Q: The target is the bacterial CRISPR type III-B/RAMP module-associated protein Cmr5.

Target sequence: MRGANIHLKNSLDKISEKTNPDYRNSIKESISAVECVAKKISDNKNDSLGGALDKIKGKTKIHPALERGFKQIYGYTSDSDGIRHALEAETNCDFEDAKFMLVSCSAFINYLVSKANKANIILDK

Starting binder sequence: MKDYKDMTDEEILEDFREFKKDSAEDFDEKVSDHDIDDGLKEELKEEMNDFLDDMEDSLKKELQ

Folding the sequences together gives this model.
Amino acid sequence: MRGANIHLKNSLDKISEKTNPDYRNSIKESISAVECVAKKISDNKNDSLGGALDKIKGKTKIHPALERGFKQIYGYTSDSDGIRHALEAETNCDFEDAKFMLVSCSAFINYLVSKANKANIILDK
Amino acid sequence: MKDYKDMTDEEILEDFREFKKDSAEDFDEKVSDHDIDDGLKEELKEEMNDFLDDMEDSLKKELQ
């Protein structure tokens, strides 16, 4: 999962810049990390997060309550125009937004990887 | 590996708690490897724990 880890590292770099932290691009990097994992799980570069969750759900057991929770947080990131598009139009991304997205995307990636491994979905060649 | 339909509600919740612990430890490592302010490290770690606790609470409600 080197691509996702690179994105997460970049997100942390951008939130922690001392002179000019870049919260907008930190959020974009966090979302990119999730998308990287999702596309590897679905084995389709054009699939959204929703497509990856559907594939995992068909191959392993994700509890519906957890699935709904994650979809509520990342629902419009499974739409390629979701949070990324909204962030491009918005000018008021702040530290709290970037912090939440870094944390929640990191946790979600760990969950997806864990469930994909239990379903014997190969994520890394 | 144990399928979800073979798990009791208690087993599902315990599986999530192990995920919580593993995720918090992994995040702590990633944050600790960065050269960043200690205050920021603690804020990020606290936010992760709060997020994971919120997810556990949501799971508990759905299991009832």

A: All structures and shifts in binding described here are computed, not measured.

Q: The first trial changes binder Leu44 to Gln, Glu62 to Ile and Leu63 to Thr, all in the second helix. What happens?

A: Leu44 rests against target Lys99, Glu62 meets target Ala65 and forms a salt bridge with Arg68, and Leu63 grazes target His63. Predicted affinity falls, so the starting design remains the parent, the best so far. The variant cannot be placed reliably. Losing nonpolar packing or the salt bridge could explain this, but the changes are not separated.

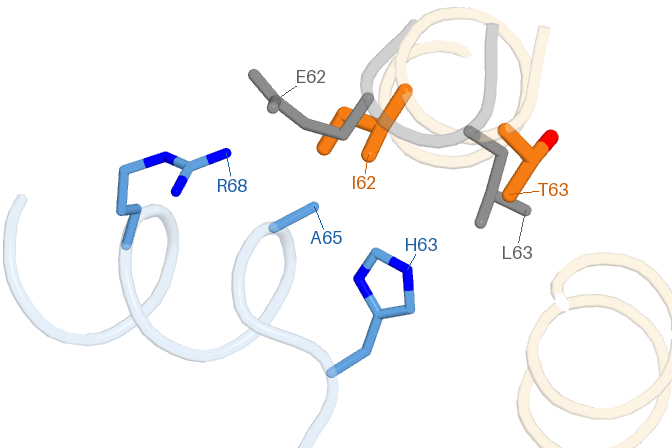
Glu62 to Ile and Leu63 to Thr overlaid on the parent's pose, with old side chains gray, new ones orange, and target His63, Ala65 and Arg68 blue. In every panel, a dashed line is a polar contact in that particular model; a bond that most other predictions lack is treated as absent in the text.

Q: What about binder Phe16 to Tyr, in the first helix?

A: Phe16 lies against target Leu66. The change is predicted to be tolerated, and the parent stays. Tyrosine keeps that contact, while binder Phe51 picks up target Phe70 and binder Met55 picks up target Leu66. The hydroxyl seems to add little.

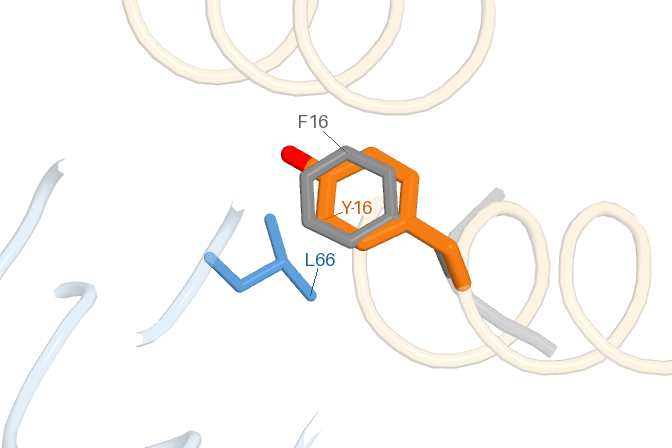
Phe16 to Tyr beside target Leu66.

Q: And binder Phe19 to Ile, one turn along?

A: The ring covers target Ala107, Asn110 and Tyr111. The variant outperforms in silico and becomes the parent. Isoleucine keeps target Tyr111 and trades the others for Ser114. It may fit more comfortably, though the contacts alone do not explain the gain.

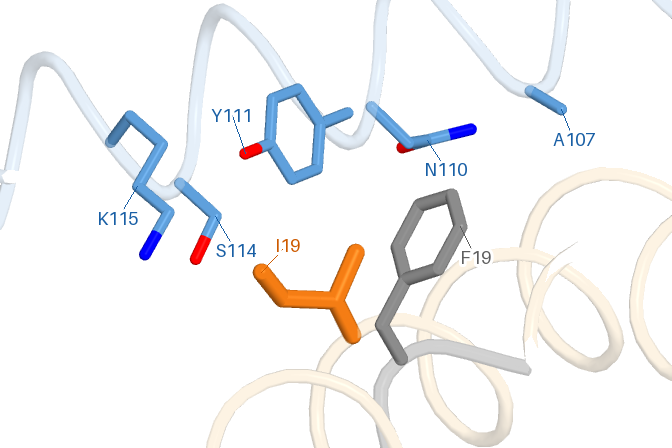
Phe19 to Ile near target Ala107, Asn110, Tyr111 and Ser114.

Q: How does Ile36 to Met fare, in the loop between the binder's helices?

A: Ile36 touches target Ser16. Predicted affinity rises, and Met36 is carried forward. It touches the same serine, while binder Tyr4 gains a contact with target Ile62. A flexible, unbranched chain may settle more easily against this target helix.

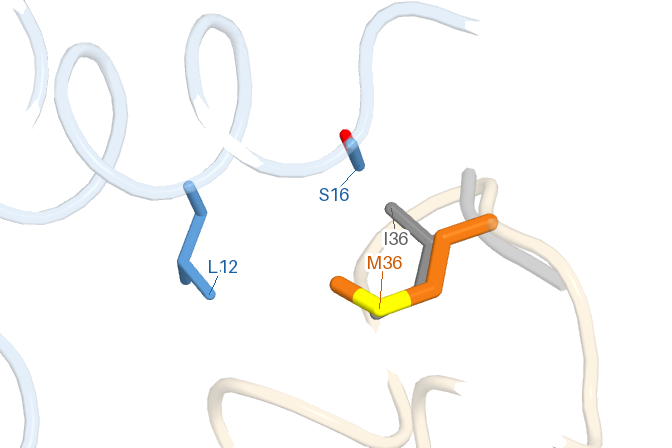
Ile36 to Met beside target Leu12 and Ser16.

Q: The next trial combines binder Ile19 to Tyr, His34 to Val and Asp54 to Gly. What follows?

A: Ile19 contacts target Tyr111 and Ser114. His34, in the loop, touches target Leu12 and hydrogen-bonds to Asp13, while Asp54, in the second helix, has no lasting target partner. The result is a predicted gain, and all three changes enter the parent.

Tyr19 hydrogen-bonds to the backbone of target Ala107 and lies against Asn110 and Tyr111. Val34 keeps only target Leu12. Binder Asp26 gains a hydrogen bond to target Asn110, and binder Met48 loses target Ser106. Tyrosine's combination of packing and a polar anchor is a plausible cause, but its share is not isolated.

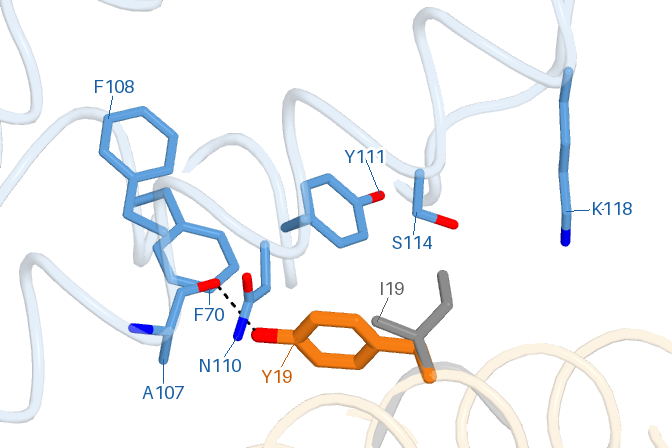
Ile19 to Tyr among target Ala107, Asn110, Tyr111 and Ser114.

Q: What of Asp15 to Tyr, Tyr19 to Met and Val31 to Met, all in the binder's first helix?

A: Asp15 forms a salt bridge with target Lys118, Tyr19 has its hydrogen bond and ring packing, and Val31 brushes target Leu12. The predicted loss is large, and the parent stands. No dependable pose emerges. Removing both the charge pair and the hydrogen bond may be responsible, though no single change can be blamed.

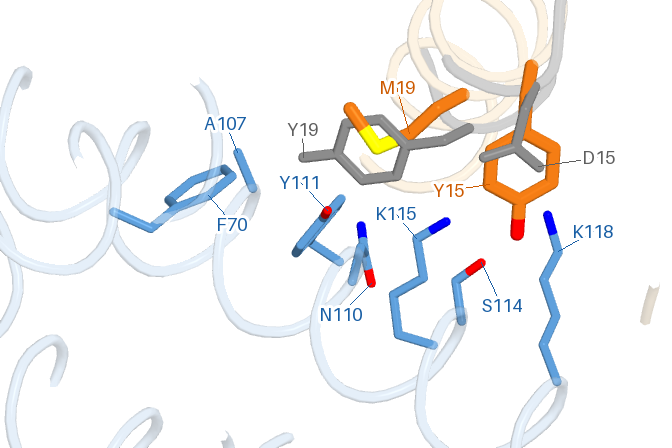
Tyr19 to Met and Asp15 to Tyr overlaid on the parent's pose, near target Ala107, Tyr111 and Lys118.

Q: And binder Tyr19 to Pro, Phe27 to Tyr and Glu62 to Phe?

A: Tyr19 holds target Ala107, Asn110 and Tyr111. Phe27, in the first helix, sits on target Leu102, Val103 and Ser106, and Glu62 meets target His63, Ala65 and Arg68. Predicted affinity falls steeply, and nothing is kept.

Pro19 retains only target Tyr111, Tyr27 loses target Val103, and Phe62 retains only target Ala65. Binder Leu44 and Met55 also lose target Leu102 and Leu66, respectively. Proline tends to disrupt helices, but any of the three could contribute.

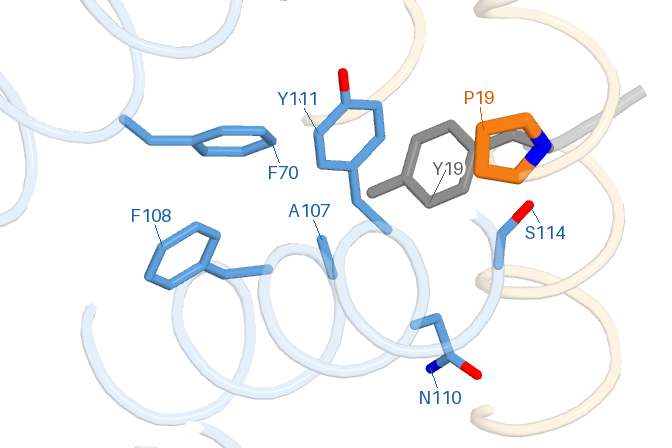
Tyr19 to Pro near target Ala107, Asn110 and Tyr111.

Q: What does binder Phe27 to Tyr do alone?

A: Phe27 starts on the same patch, target Leu102, Val103 and Ser106. The change is predicted to be severely damaging and is dropped. The binder's placement becomes uncertain. This largely nonpolar site probably lacks room or a partner for a hydroxyl, which could be enough to account for the previous trial too.

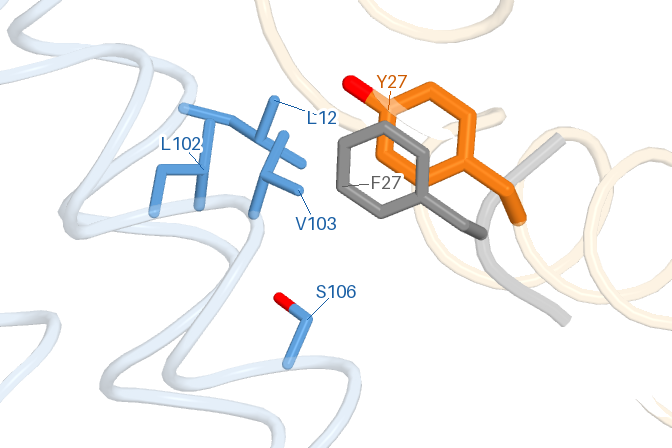
Phe27 to Tyr overlaid on the parent's pose, with target Leu12, Leu102, Val103 and Ser106.

Q: How about Glu43 to Gln, in the binder's second helix?

A: Glu43 touches target Phe95 and pairs with Lys99, but also sits near the target's negatively charged Glu96. Predicted affinity is about level, so the parent stays. Glutamine keeps only the Phe95 contact. Losing an attraction and a repulsion together may cancel out.

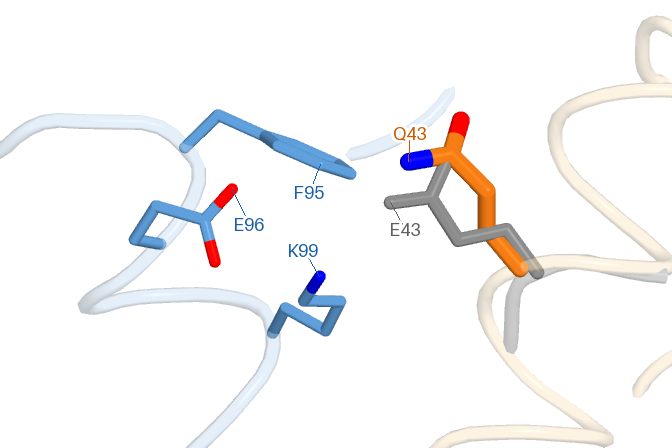
Glu43 to Gln beside target Phe95, Glu96 and Lys99.

Q: And binder Leu40 to Phe, a turn earlier?

A: Leu40 nestles against target Ser16 and Phe95. The variant underperforms in silico and is set aside. The ring keeps both and reaches target Ile15, but binder Leu44 loses target Leu102. Extra bulk may disturb the neighboring packing.

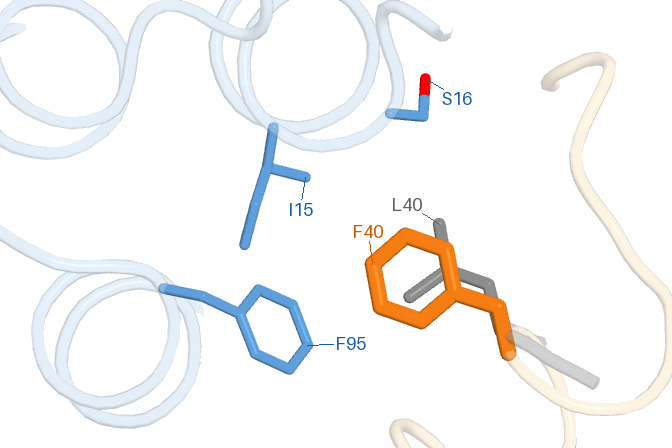
Leu40 to Phe among target Ile15, Ser16 and Phe95.

Q: Back in the binder's loop, what comes of Val34 to Thr?

A: Val34 contacts target Leu12. The change is predicted to be tolerated but is not adopted. Threonine holds that contact, and binder Met48 regains target Ser106. Its similar branched shape appears to serve just as well.

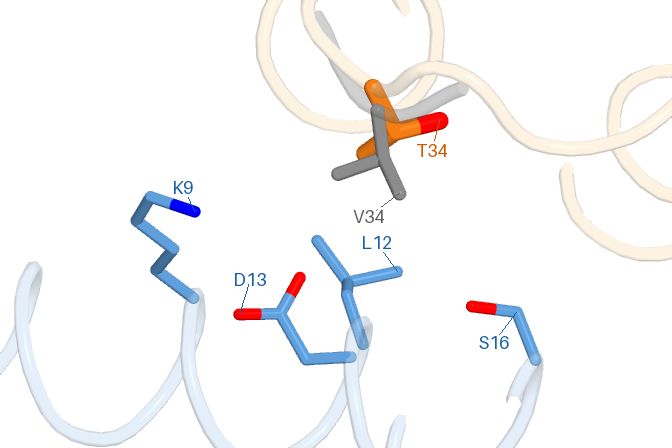
Val34 to Thr near target Lys9, Leu12 and Asp13.

Q: What if binder Phe27 changes to Met?

A: The ring rests on target Leu102, Val103 and Ser106. Predicted affinity hardly moves, and Phe27 stays. Methionine keeps only Val103; binder Met48 gains target Ser106, and binder Leu44 loses target Lys99. Set beside the tyrosine result, this suggests that nonpolar character matters more here than a ring.

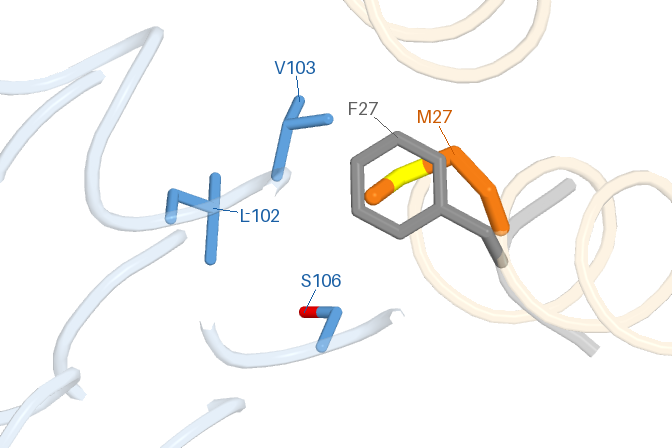
Phe27 to Met against target Leu102, Val103 and Ser106.

Q: And binder Phe16 to Leu?

A: Phe16 leans on target Leu66. This gives a predicted loss, leaving the parent in place. Leucine still reaches Leu66, and binder Asp15 gains a hydrogen bond to target His63. Since tyrosine is tolerated, a broad aromatic face may cover this spot better.

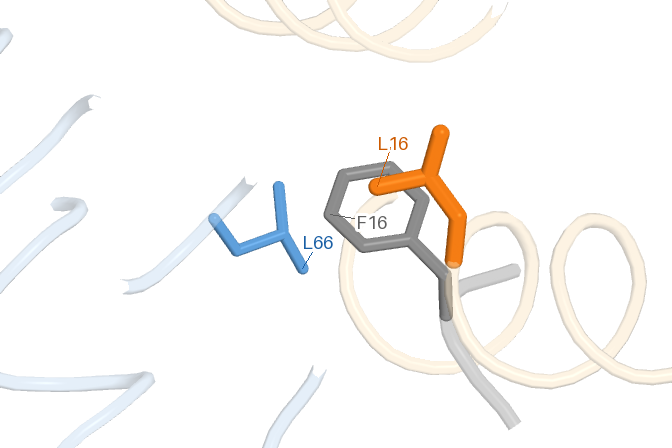
Phe16 to Leu beside target Leu66.

Q: How do binder Lys30 to Met, Glu47 to Asp and Glu62 to Ala fare together?

A: Lys30, in the first helix, touches target Leu8. Glu47, in the second, touches target Val103 and pairs with Lys99, while Glu62 pairs with target Arg68 beside His63 and Ala65. The combination is predicted to be damaging and is not kept.

Met30 adds target Lys9 and Leu12, Asp47 keeps its salt bridge but loses target Val103, and Ala62 only skims target His63 and Ala65. Binder Val31, Asp33 and Met36 gain contacts, whereas binder Asp26 loses its hydrogen bond and Leu44 some packing. The losses, including the bridge to target Arg68, may outweigh the additions.

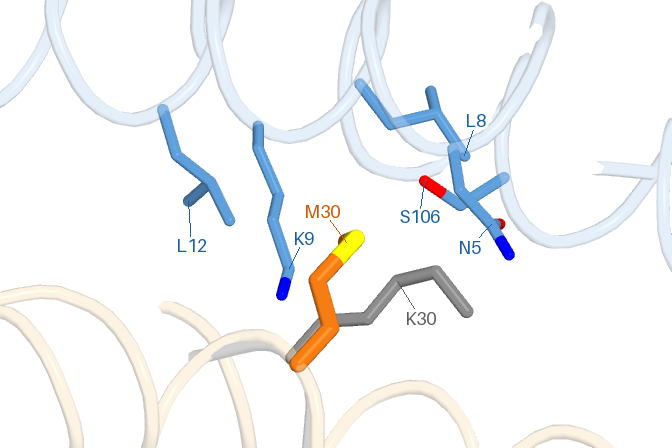
Lys30 to Met near target Leu8, Lys9 and Leu12.

Q: What about Met1 to Ser, at the binder's amino terminus?

A: Met1 makes no persistent contact with the target. The change is predicted to be advantageous and joins the parent. Serine only grazes target Thr60, so the contacts offer no clear explanation.

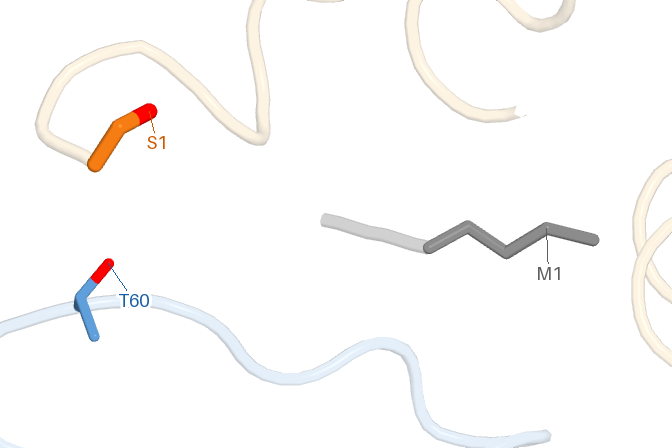
Met1 to Ser near target Thr60, with the old binder overlaid on the new pose.

Q: And binder Glu47 to Asp by itself?

A: Glu47 spans target Lys99 and Val103. The result is neutral in silico, and Glu47 stays. Aspartate preserves the Lys99 salt bridge, loses Val103 and lies near target Glu96. Binder Phe27 also loses target Val103, and binder Phe51 loses target Phe100. Keeping the charge may suffice, which points to the other changes, or their combination, in the earlier loss with Asp47.

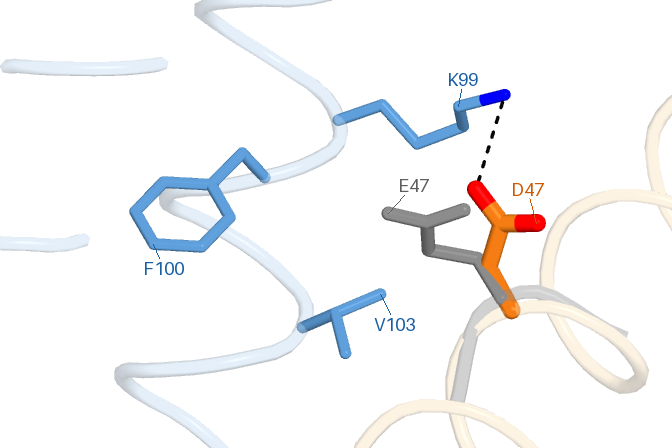
Glu47 to Asp beside target Lys99, Phe100 and Val103.

Q: What happens with Met36 to Tyr in the binder's loop?

A: Met36 lies on target Ser16. Predicted affinity falls, so methionine remains. Tyrosine keeps Ser16 and adds target Leu12; farther off, binder Asp3 gains target Lys61 and binder Leu63 loses target His63. Like isoleucine, the rigid ring may adapt less well than methionine.

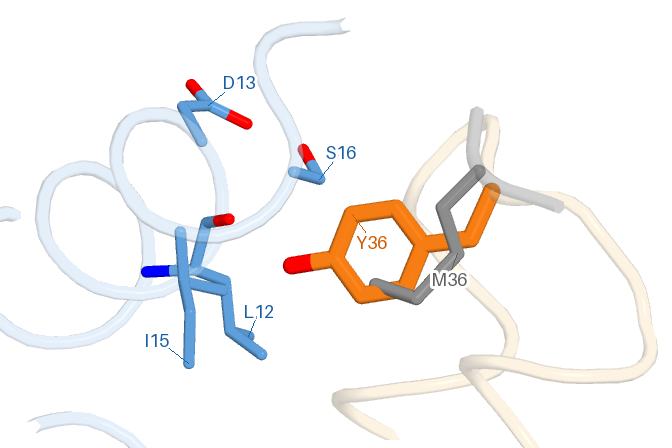
Met36 to Tyr near target Leu12 and Ser16.

Q: And Asp38 to Glu, early in the binder's second helix?

A: Asp38 has no regular partner on the target. There is no appreciable predicted gain or loss, and the parent is unchanged. Glutamate finds no partner either, which probably explains the indifference.

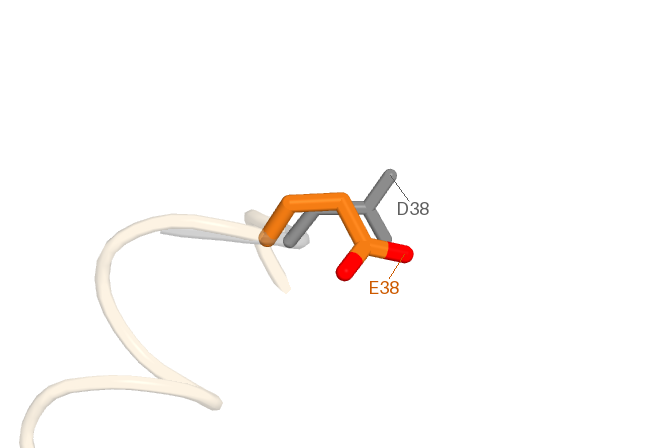
Asp38 to Glu, with no target residue near enough to show.

Q: What does binder Val34 to His do, restoring the original residue?

A: Val34 touches target Leu12. The reversal is predicted to be tolerated, and valine stays. Histidine keeps Leu12 and recovers the hydrogen bond to target Asp13. Binder Met36 gains target Leu12, while binder Met55 and Glu62 lose target Leu66 and His63, respectively. This suggests that Val34 contributes little to the gain it shares with Tyr19 and Gly54.

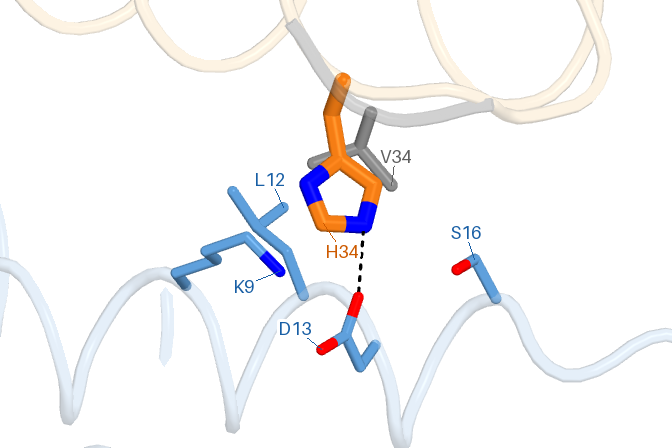
Val34 to His near target Leu12 and Asp13.

Q: Which design comes out best overall?

A: The parent carrying Met1 to Ser, Phe19 to Tyr, His34 to Val, Ile36 to Met and Asp54 to Gly. It far outperforms the start in silico, and its interface is predicted with confidence.

Final sequence: SKDYKDMTDEEILEDFREYKKDSAEDFDEKVSDVDMDDGLKEELKEEMNDFLDGMEDSLKKELQ

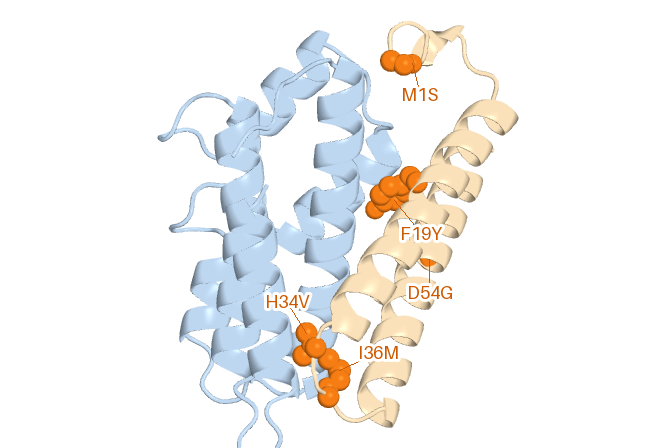
The final complex, with the target pale blue, the binder pale orange and side chains that differ from the start as orange spheres.

Q: So what does this target want from a binder?

A: The predictions favor a nonpolar core against the target helix running through Phe95 to Tyr111, supplied by binder Phe27, Leu40, Leu44, Met48 and Phe51, although the last two are never varied. Around it, acidic binder residues meet basic target ones: Asp15 with Lys115 and Lys118, Glu43 and Glu47 with Lys99, and Glu62 with Arg68. The charge on Glu43 appears dispensable. Every trial replacing Asp15 or Glu62 gives a predicted loss, though always alongside other changes.

On the binder, they favor an aromatic ring at 16, phenylalanine or methionine at 27, flexible methionine at 36 and, for unclear reasons, serine at 1. Tyrosine at 19 offers packing and a hydrogen bond to the target backbone, though its benefit is not separated from that of Gly54. Position 34 accepts valine, threonine or histidine.

They argue against tyrosine at 27 above all, and against leucine at 16 and bulky rings at 36 or 40, where touching more of the target still lowers predicted affinity.